Mutations in a nanobody modelled against a bacterial single-stranded DNA-binding protein

The site on this single-stranded DNA-binding protein from Betaproteobacteria posed a problem of mixed chemistry. Across a helical stretch, neighbouring strands and loops, nonpolar side chains lay among charged and amide groups, so a binder had to cover greasy surface without stranding polar atoms away from water. All structures and outcomes here were computed, not measured, and real binding may differ.

Target sequence: MSTPQEAIKLNLKPNQSVLRGRVNTIRKSEEFFYTEVTLPAPDEYSPPATVEVRSKKRIGQSGETIECLVSCGGYRGKSFVYTDKETGERFSRRPVVNSYYALED

Starting nanobody: QVQLVESGGGLVQPGGRLRLSCAASGFSGSILLSQWYRQSPGTERELVAAILIIIGQADYGDSVKGRFTISRDNAKTTVYLEMNSLKPEDTATYYCSAYAGGKFYWGRGTQVTVSS

Predicted starting complex, target first:
Amino acid sequence: MSTPQEAIKLNLKPNQSVLRGRVNTIRKSEEFFYTEVTLPAPDEYSPPATVEVRSKKRIGQSGETIECLVSCGGYRGKSFVYTDKETGERFSRRPVVNSYYALED
Amino acid sequence: QVQLVESGGGLVQPGGRLRLSCAASGFSGSILLSQWYRQSPGTERELVAAILIIIGQADYGDSVKGRFTISRDNAKTTVYLEMNSLKPEDTATYYCSAYAGGKFYWGRGTQVTVSS
């Protein structure tokens, strides 16, 4: 930006955020939409991030730039087994999957 | 053209009430946040109340908490400030702001005067 702007004063609660980005793809599974959003790169040395937003209502269309109020969320993923290449021991892991949930009225 | 228009200001006695309105027009996208500020001559603008428009989440300055209520209409194009138990120190020009599309927009203000 070439002109300074006043800092945004948002009354967000903990674990709430605003995402601004371009909608890539949208899928619907059961009662939810899952919208893939490309966020701007945080600086010239970093690639743009891609995130997924879950919502009850459609929050945009492909190619549209949106602003979306979200909460940070997540869940435990499906268990899987792996083998330590150094010891040969087998382990089970349930990864955490991070997600963003659209705040809707 | 983007426009915010405040209305509802006036002269009221201490202990009285007023309801301010801020009508938004000309916005191409959704308004994310709306706020009320106030300013008396010789002072800096003071945040009075804020609302996250989509979910109706509100916050207030300490000096007005419990006396003022911010809200919006169903269409989310008009924001209200209900002011109760008004005091002389609430006398100020009240400004509405809106955050949309990465920018803040401001209204011209409406005068509230609390005097006996």

Residues were numbered sequentially along each chain, not by an antibody scheme. In the starting model, the binder's Leu32, Leu33, Tyr99 and Phe104 met a nonpolar surface formed by the target's Ile8, Leu10 and Val18. Its second binding loop, CDR2, reached from target Asn11 to Leu103, and the backbone of Gly101 in CDR3 hydrogen-bonded to target Glu67. Every mutation was in the binder, and each design was built on and compared with the running best, initially this starting sequence.

Serine in place of Gln57 with glutamate in place of Lys103 was predicted to weaken binding, and the model could not place the binder reliably. Gln57 had hydrogen-bonded to target Asn11 and Gln16 and rested against Lys13, a span that serine was probably too short to cover. Binder Lys103 had made no stable contact, though its charge reversal may also have mattered.

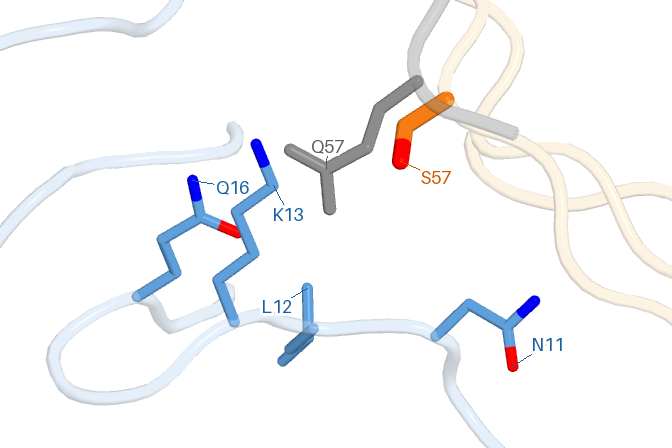
Serine in place of Gln57 near target Asn11, Lys13 and Gln16, with the old side chain gray, the new one orange and target residues blue. Here and below, any dashes link polar atoms that lie close in one sampled model; the description keeps to bonds found in a majority of the models.

Glutamine in place of Ala100 and phenylalanine in place of Gly101 gave a predicted gain and became the running best. Position 101 kept its backbone hydrogen bond to target Glu67, while the new ring lay against Arg20, Thr65, Ile66 and Glu67. Even polar side chains have nonpolar stems, and covering these plausibly helped. Position 100 only grazed Glu67 before and after, but the mutations were not tested separately.

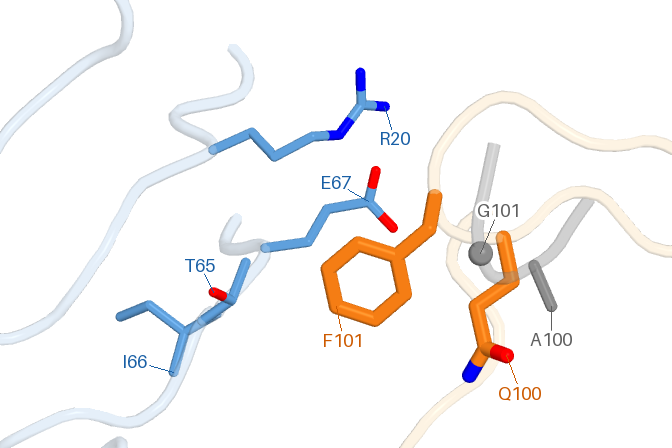
Phenylalanine in place of Gly101 and glutamine in place of Ala100, with target Arg20, Thr65, Ile66 and Glu67.

Predicted affinity fell with serine in place of Gln57 and leucine in place of Phe101. Leucine covered the same target residues as the ring and added a backbone hydrogen bond to Arg20. Serine still bonded to target Asn11 but reached neither Lys13 nor Gln16, making it the likelier cause, although contacts elsewhere were both gained and lost.

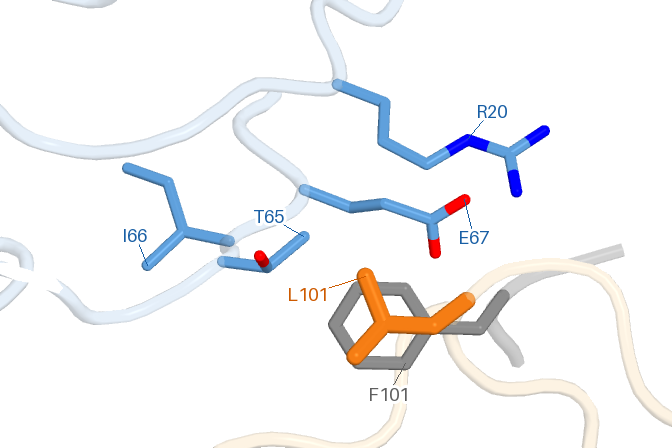
Leucine in place of Phe101, with target Arg20, Thr65, Ile66 and Glu67.

Proline in place of Leu32 and arginine in place of Ile51 brought a large predicted loss, with no dependable model of the complex. Leu32 in CDR1 had nestled against target Val18, Glu67 and Leu69, and proline would both shorten that side chain and constrain the loop. Ile51 had hardly met target Asn11, so a long charged replacement may instead have disturbed the nanobody itself.

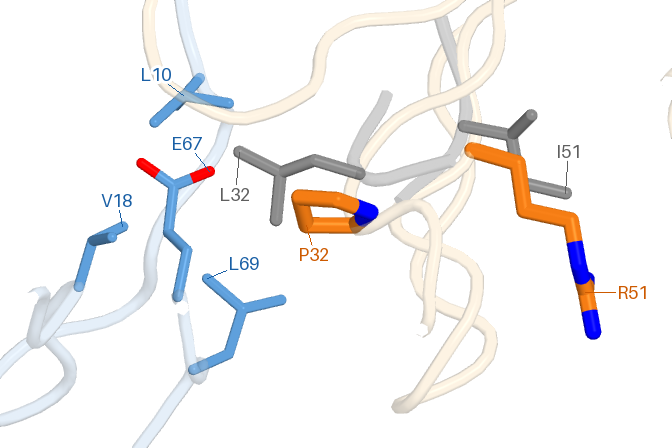
Proline in place of Leu32 and arginine in place of Ile51, with target Leu10, Val18, Glu67 and Leu69.

The next design put alanine in place of Leu32, isoleucine in place of Leu33, aspartate in place of Leu52 and arginine in place of Gly102, and was predicted to weaken binding greatly. Its position on the target was uncertain. The leucines had touched the target's nonpolar patch and Asn11, whereas Gly102 had only brushed Arg20 and Glu67. Loss of hydrophobic cover was a reasonable explanation, but no single mutation could be blamed.

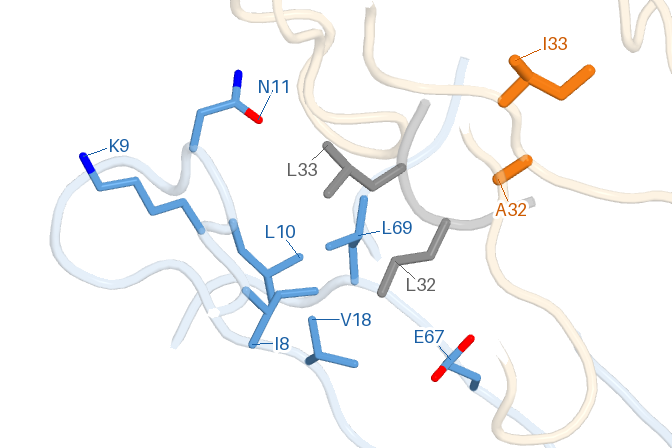
Alanine in place of Leu32 and isoleucine in place of Leu33, laid onto the earlier pose, with target Ile8, Leu10, Val18 and Leu69.

With phenylalanine in place of both Leu52 and Ile54, and asparagine in place of both Asp59 and Tyr99, predicted affinity fell sharply. No trustworthy arrangement emerged. Leu52 and Asp59 had rested on target Asn11, and Ile54 had skimmed Leu69 and the chain's end. The added rings may have crowded CDR2, while asparagine could hardly replace the broad face that Tyr99 had presented to target Ile8 and Leu10.

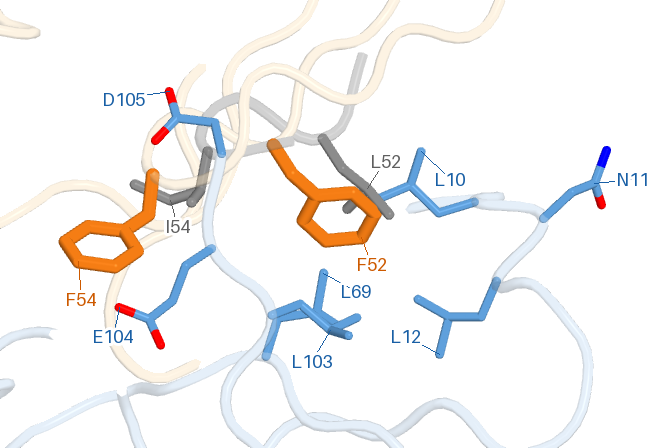
Phenylalanine in place of Leu52 and Ile54, with target Asn11, Leu69 and Leu103 to Asp105.

Glutamine in place of Ile51 and serine in place of Gln100 produced a predicted loss. Both positions remained marginal to the interface, near target Asn11 and Glu67 respectively, and their own contacts did not explain the result. Binder Ile55 lost touch with target Leu69, perhaps reflecting an indirect effect on CDR2.

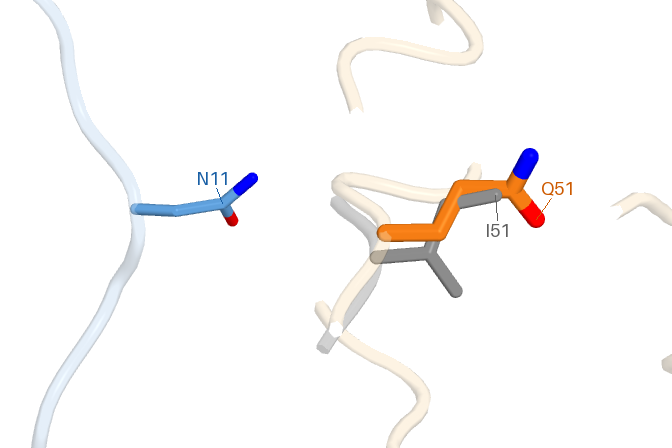
Glutamine in place of Ile51, with target Asn11.

Glutamine in place of both Ile51 and Phe101 was predicted to weaken binding. Gln101 made backbone hydrogen bonds to target Arg20 and Glu67 but lost the ring's side-chain packing, suggesting that such bonds were no substitute for nonpolar cover. Gln51, now without a stable target contact, may have contributed too. Elsewhere, binder Leu32 left Glu67 and Trp106 reached target Pro4.

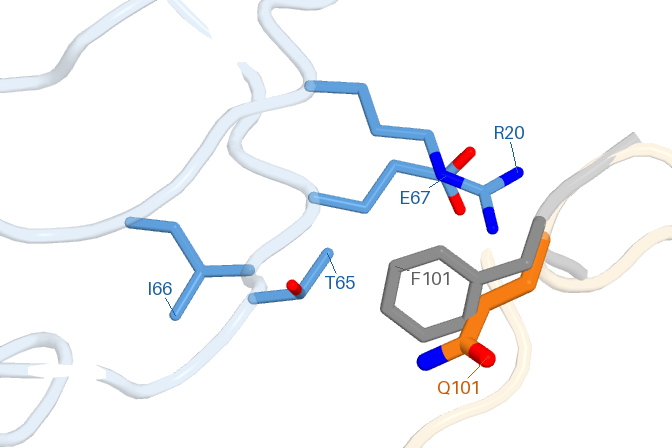
Glutamine in place of Phe101, with target Arg20, Thr65, Ile66 and Glu67.

A large predicted loss followed tyrosine in place of Ile55 and leucine in place of Phe101, and the binder could not be positioned with confidence. Ile55 had fitted against target Leu69 and Leu103. Since leucine at 101 had earlier preserved that position's contacts, suspicion fell on the tyrosine, whose long, hydroxyl-tipped ring may have suited this aliphatic spot poorly.

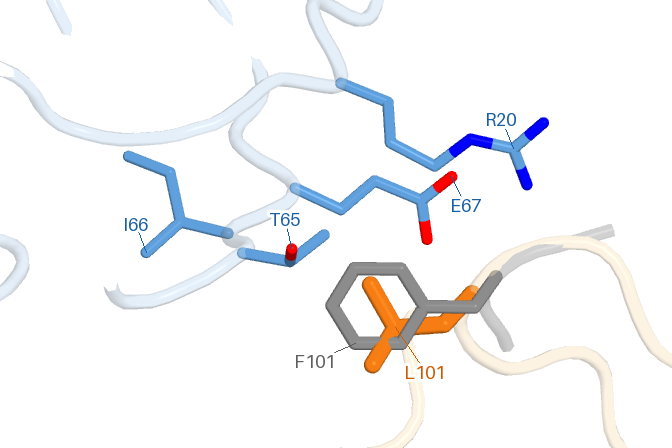
Leucine in place of Phe101, with target Arg20, Thr65, Ile66 and Glu67.

Arginine in place of Gln35, asparagine in place of Tyr99, isoleucine in place of Phe101 and lysine in place of Gly102 together lowered predicted affinity steeply. The modelled complex was unreliable. This design removed the rings covering target Ile8 and Leu10 and the strand around Ile66. It also put positive charges at positions that had grazed target Lys9 and Arg20, so lost packing and repulsion were both possible causes.

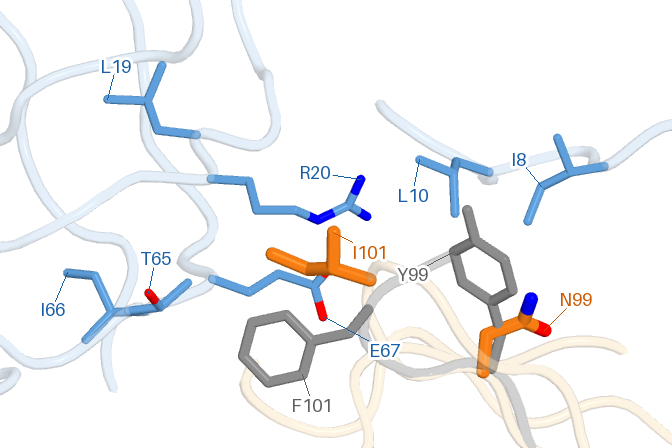
Isoleucine in place of Phe101 and asparagine in place of Tyr99, laid onto the earlier pose, with target Ile8, Leu10, Arg20 and Ile66.

Aspartate in place of Ala50 and tyrosine in place of Ile51 were predicted to weaken binding severely, leaving the binding mode unresolved. Both original residues had made only glancing contact with target Asn11, too little to account for the result. Charge and bulk at the base of CDR2 may have upset the loop's support.

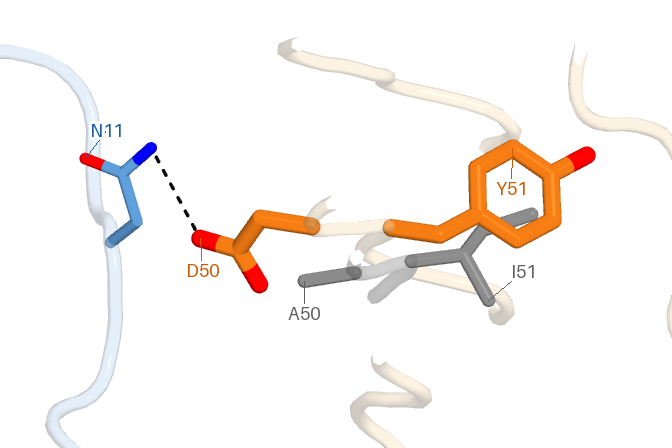
Aspartate in place of Ala50 and tyrosine in place of Ile51, with target Asn11.

Glutamate in place of Gln57 and asparagine in place of Ala58 led to a predicted loss. Glu57 formed a salt bridge with target Lys13 but gave up the hydrogen bonds to Asn11 and Gln16; unlike an amide, a carboxylate cannot donate one. Position 58 and binder Leu52 also lost touch with Asn11. The ion pair apparently did not repay this retreat.

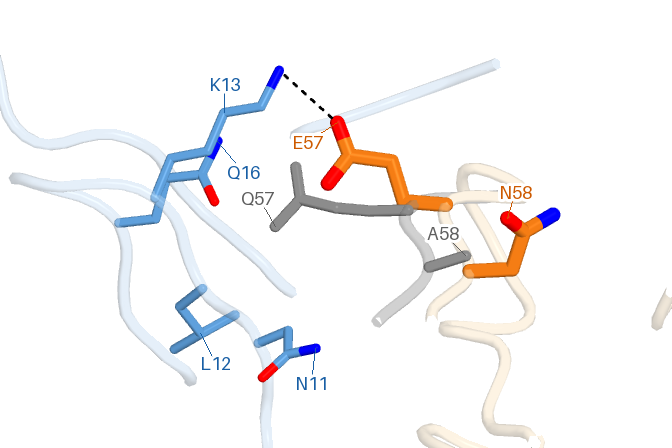
Glutamate in place of Gln57 and asparagine in place of Ala58, with target Asn11, Lys13 and Gln16.

Alanine in place of Ile54 and asparagine in place of Gln57 were predicted to strengthen binding, and this design became the running best. The shorter amide let go of target Lys13 and Gln16 but lay against Asn11 and hydrogen-bonded to its backbone. Binder Ala58 gained a backbone bond to Asn11 and Leu52 reached target Leu10, while Asp59 lost its Asn11 contact. Position 54 stayed peripheral. CDR2 may have seated better, through either mutation or both.

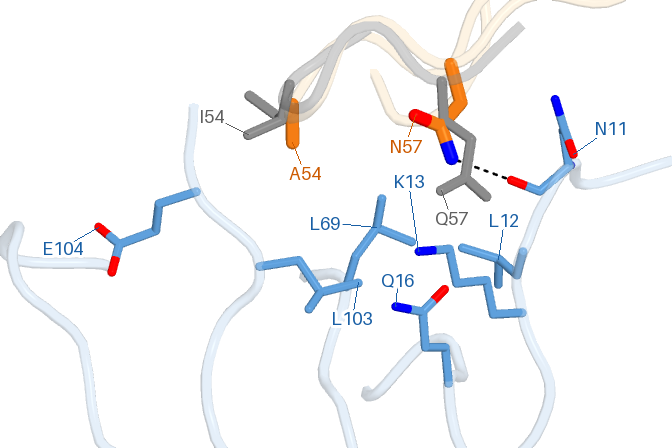
Asparagine in place of Gln57 and alanine in place of Ile54, with target Asn11, Lys13, Gln16, Leu69 and Leu103.

Predicted affinity dropped far with aspartate in place of Leu33 and serine in place of Phe101, and the model found no convincing placement. Leu33 had covered target Leu10, where a carboxylate would be costly to bury. Serine offered little to replace the ring along target Thr65 to Glu67. Stripping nonpolar contact from both loops probably explained the loss.

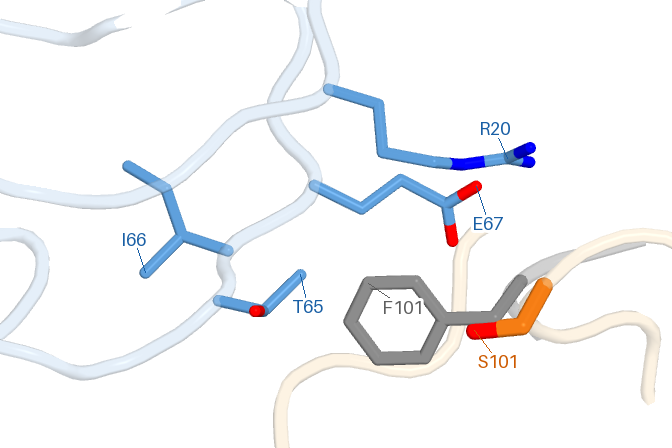
Serine in place of Phe101, laid onto the earlier pose, with target Arg20, Thr65, Ile66 and Glu67.

Tyrosine in place of Asn57 and glutamine in place of Asp59 resulted in a predicted loss. Tyr57 leaned on target Lys13, and Gln59 reached Leu10 from a previously unengaged position. However, the hydrogen bond from position 57 to the Asn11 backbone disappeared, and the new packing seemed insufficient to offset it.

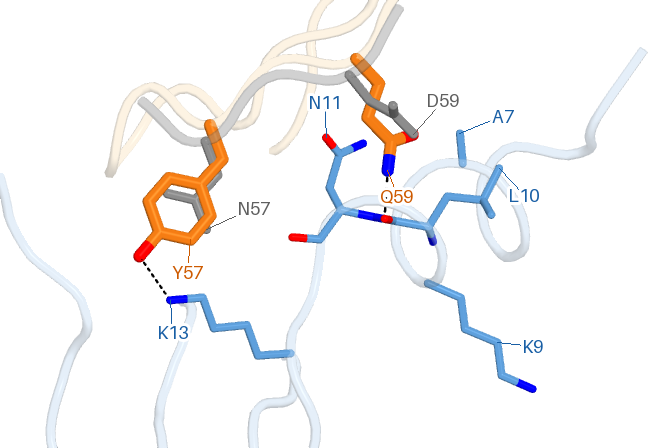
Tyrosine in place of Asn57 and glutamine in place of Asp59, with target Leu10, Asn11 and Lys13.

Phenylalanine in place of Leu33 with methionine in place of Asn57 was predicted to weaken binding considerably. Phe33 met target Ile8 instead of Leu10, and Met57 touched Asn11 without hydrogen bonding. The binder gained contacts around target Pro4 and Ile8, but its Leu52 left Asn11 and Leu12, and its Ile55 left Leu69. The pair appeared to loosen the hold of CDR2.

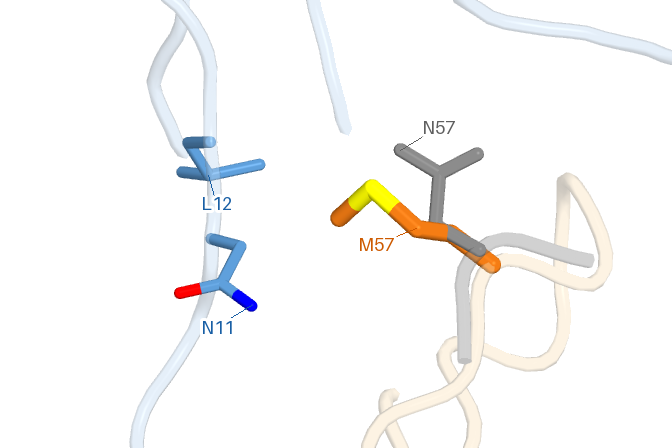
Methionine in place of Asn57, with target Asn11 and Leu12.

Proline in place of Ala58 and leucine in place of Phe101 left predicted affinity essentially unchanged, and the running best was retained. Pro58 kept the backbone hydrogen bond to target Asn11, and Leu101 reproduced the ring's contacts. Position 101 therefore seemed to need nonpolar bulk more than aromaticity, and the earlier losses involving Leu101 more likely arose from its companion mutations.

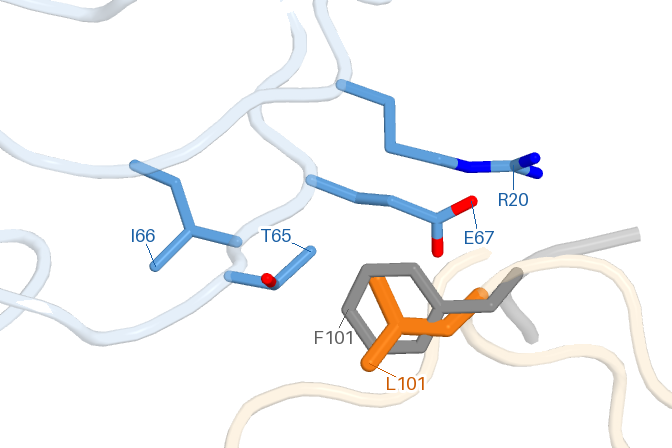
Leucine in place of Phe101, with target Arg20, Thr65, Ile66 and Glu67.

Arginine in place of Phe101 and aspartate in place of Gly102 caused a large predicted loss. Arg101 held on to target Glu67 but formed no salt bridge and left Arg20, Thr65 and Ile66, while position 102 stayed at the margin. The binder shifted, with Leu33 moving from target Leu10 to Pro4 and Ala7. Charged residues seemed poor replacements here, despite the target's nearby charges.

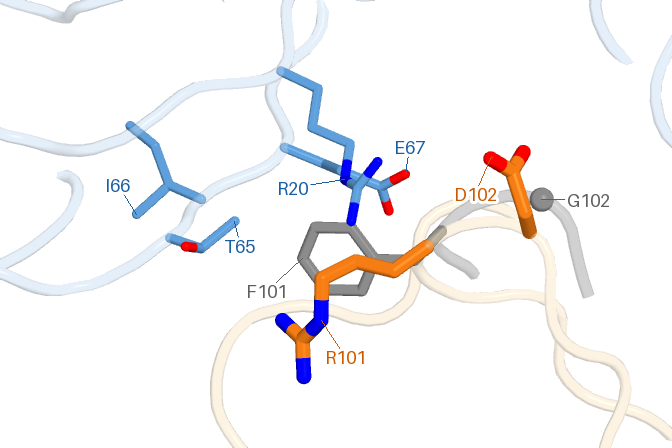
Arginine in place of Phe101 and aspartate in place of Gly102, with target Arg20, Thr65, Ile66 and Glu67.

Histidine in place of Gly29, proline in place of Ser30, alanine in place of Ser34 and threonine in place of Phe104 raised predicted affinity and were carried forward. Where glycine had made no stable contact, His29 lay against target Ile66 and hydrogen-bonded to the Glu67 backbone. Pro30 and Ala34 stayed off the target, and Thr104 gave up Ile8 and merely brushed Pro4. The binder shifted, bringing Leu32 onto target Ile8 and Leu33 onto Pro4 and Ala7, while Leu33 and Leu52 left Leu10. Similar movement had accompanied the preceding loss, so His29 was a more plausible contributor than the shift alone, though no mutation was isolated.

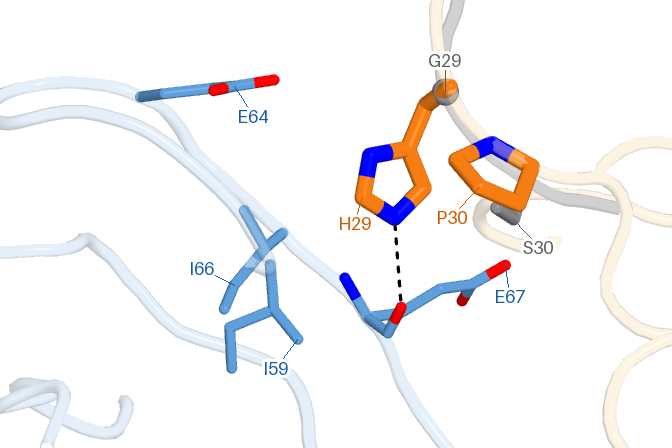
Histidine in place of Gly29 and proline in place of Ser30, with target Ile59, Glu64, Ile66 and Glu67.

That design was the best overall, with a confidently modelled interface and a large predicted gain over the start. It carried His29, Pro30, Ala34, Ala54, Asn57, Gln100, Phe101 and Thr104.

Final nanobody: QVQLVESGGGLVQPGGRLRLSCAASGFSHPILLAQWYRQSPGTERELVAAILIAIGNADYGDSVKGRFTISRDNAKTTVYLEMNSLKPEDTATYYCSAYQFGKTYWGRGTQVTVSS

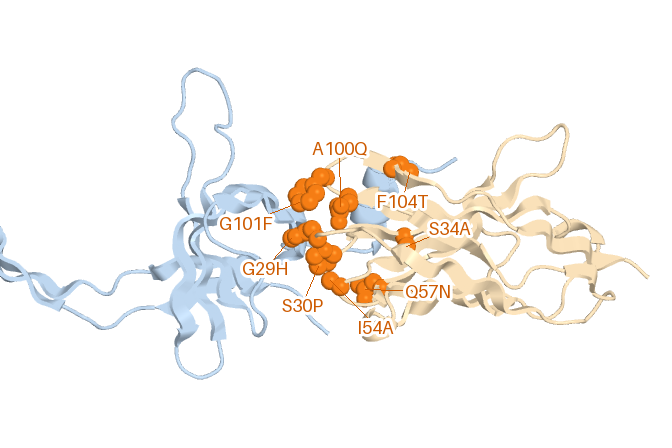
The final complex, with the target pale blue, the binder pale orange and side chains that differ from the start as orange spheres.

Overall, the predictions favored a nonpolar core bordered by hydrogen bonds, many involving backbone atoms. Binder Leu32, Leu33, Leu52 and Tyr99 surrounded target Ile8 and its neighbours, and the compact Ile55 covered Leu69 and Leu103. Along the target's Thr65 to Glu67, the preferred arrangement had phenylalanine or leucine at binder position 101 and histidine at 29. Near target Asn11, a neutral amide at 57 fared best. The binder's Ala54 backbone and framework Arg72 engaged target Asp105, and framework Tyr37 and Arg45 met Met1.

Although mutations were always tested in combination, the predictions argued against shrinking or charging the core leucines, putting aromatic rings at 33, 52 or 55, and replacing Ile51 or Tyr99. They also disfavored polar or charged side chains at 101, charges at 102, and trading the hydrogen bond at 57 for contact with target Lys13.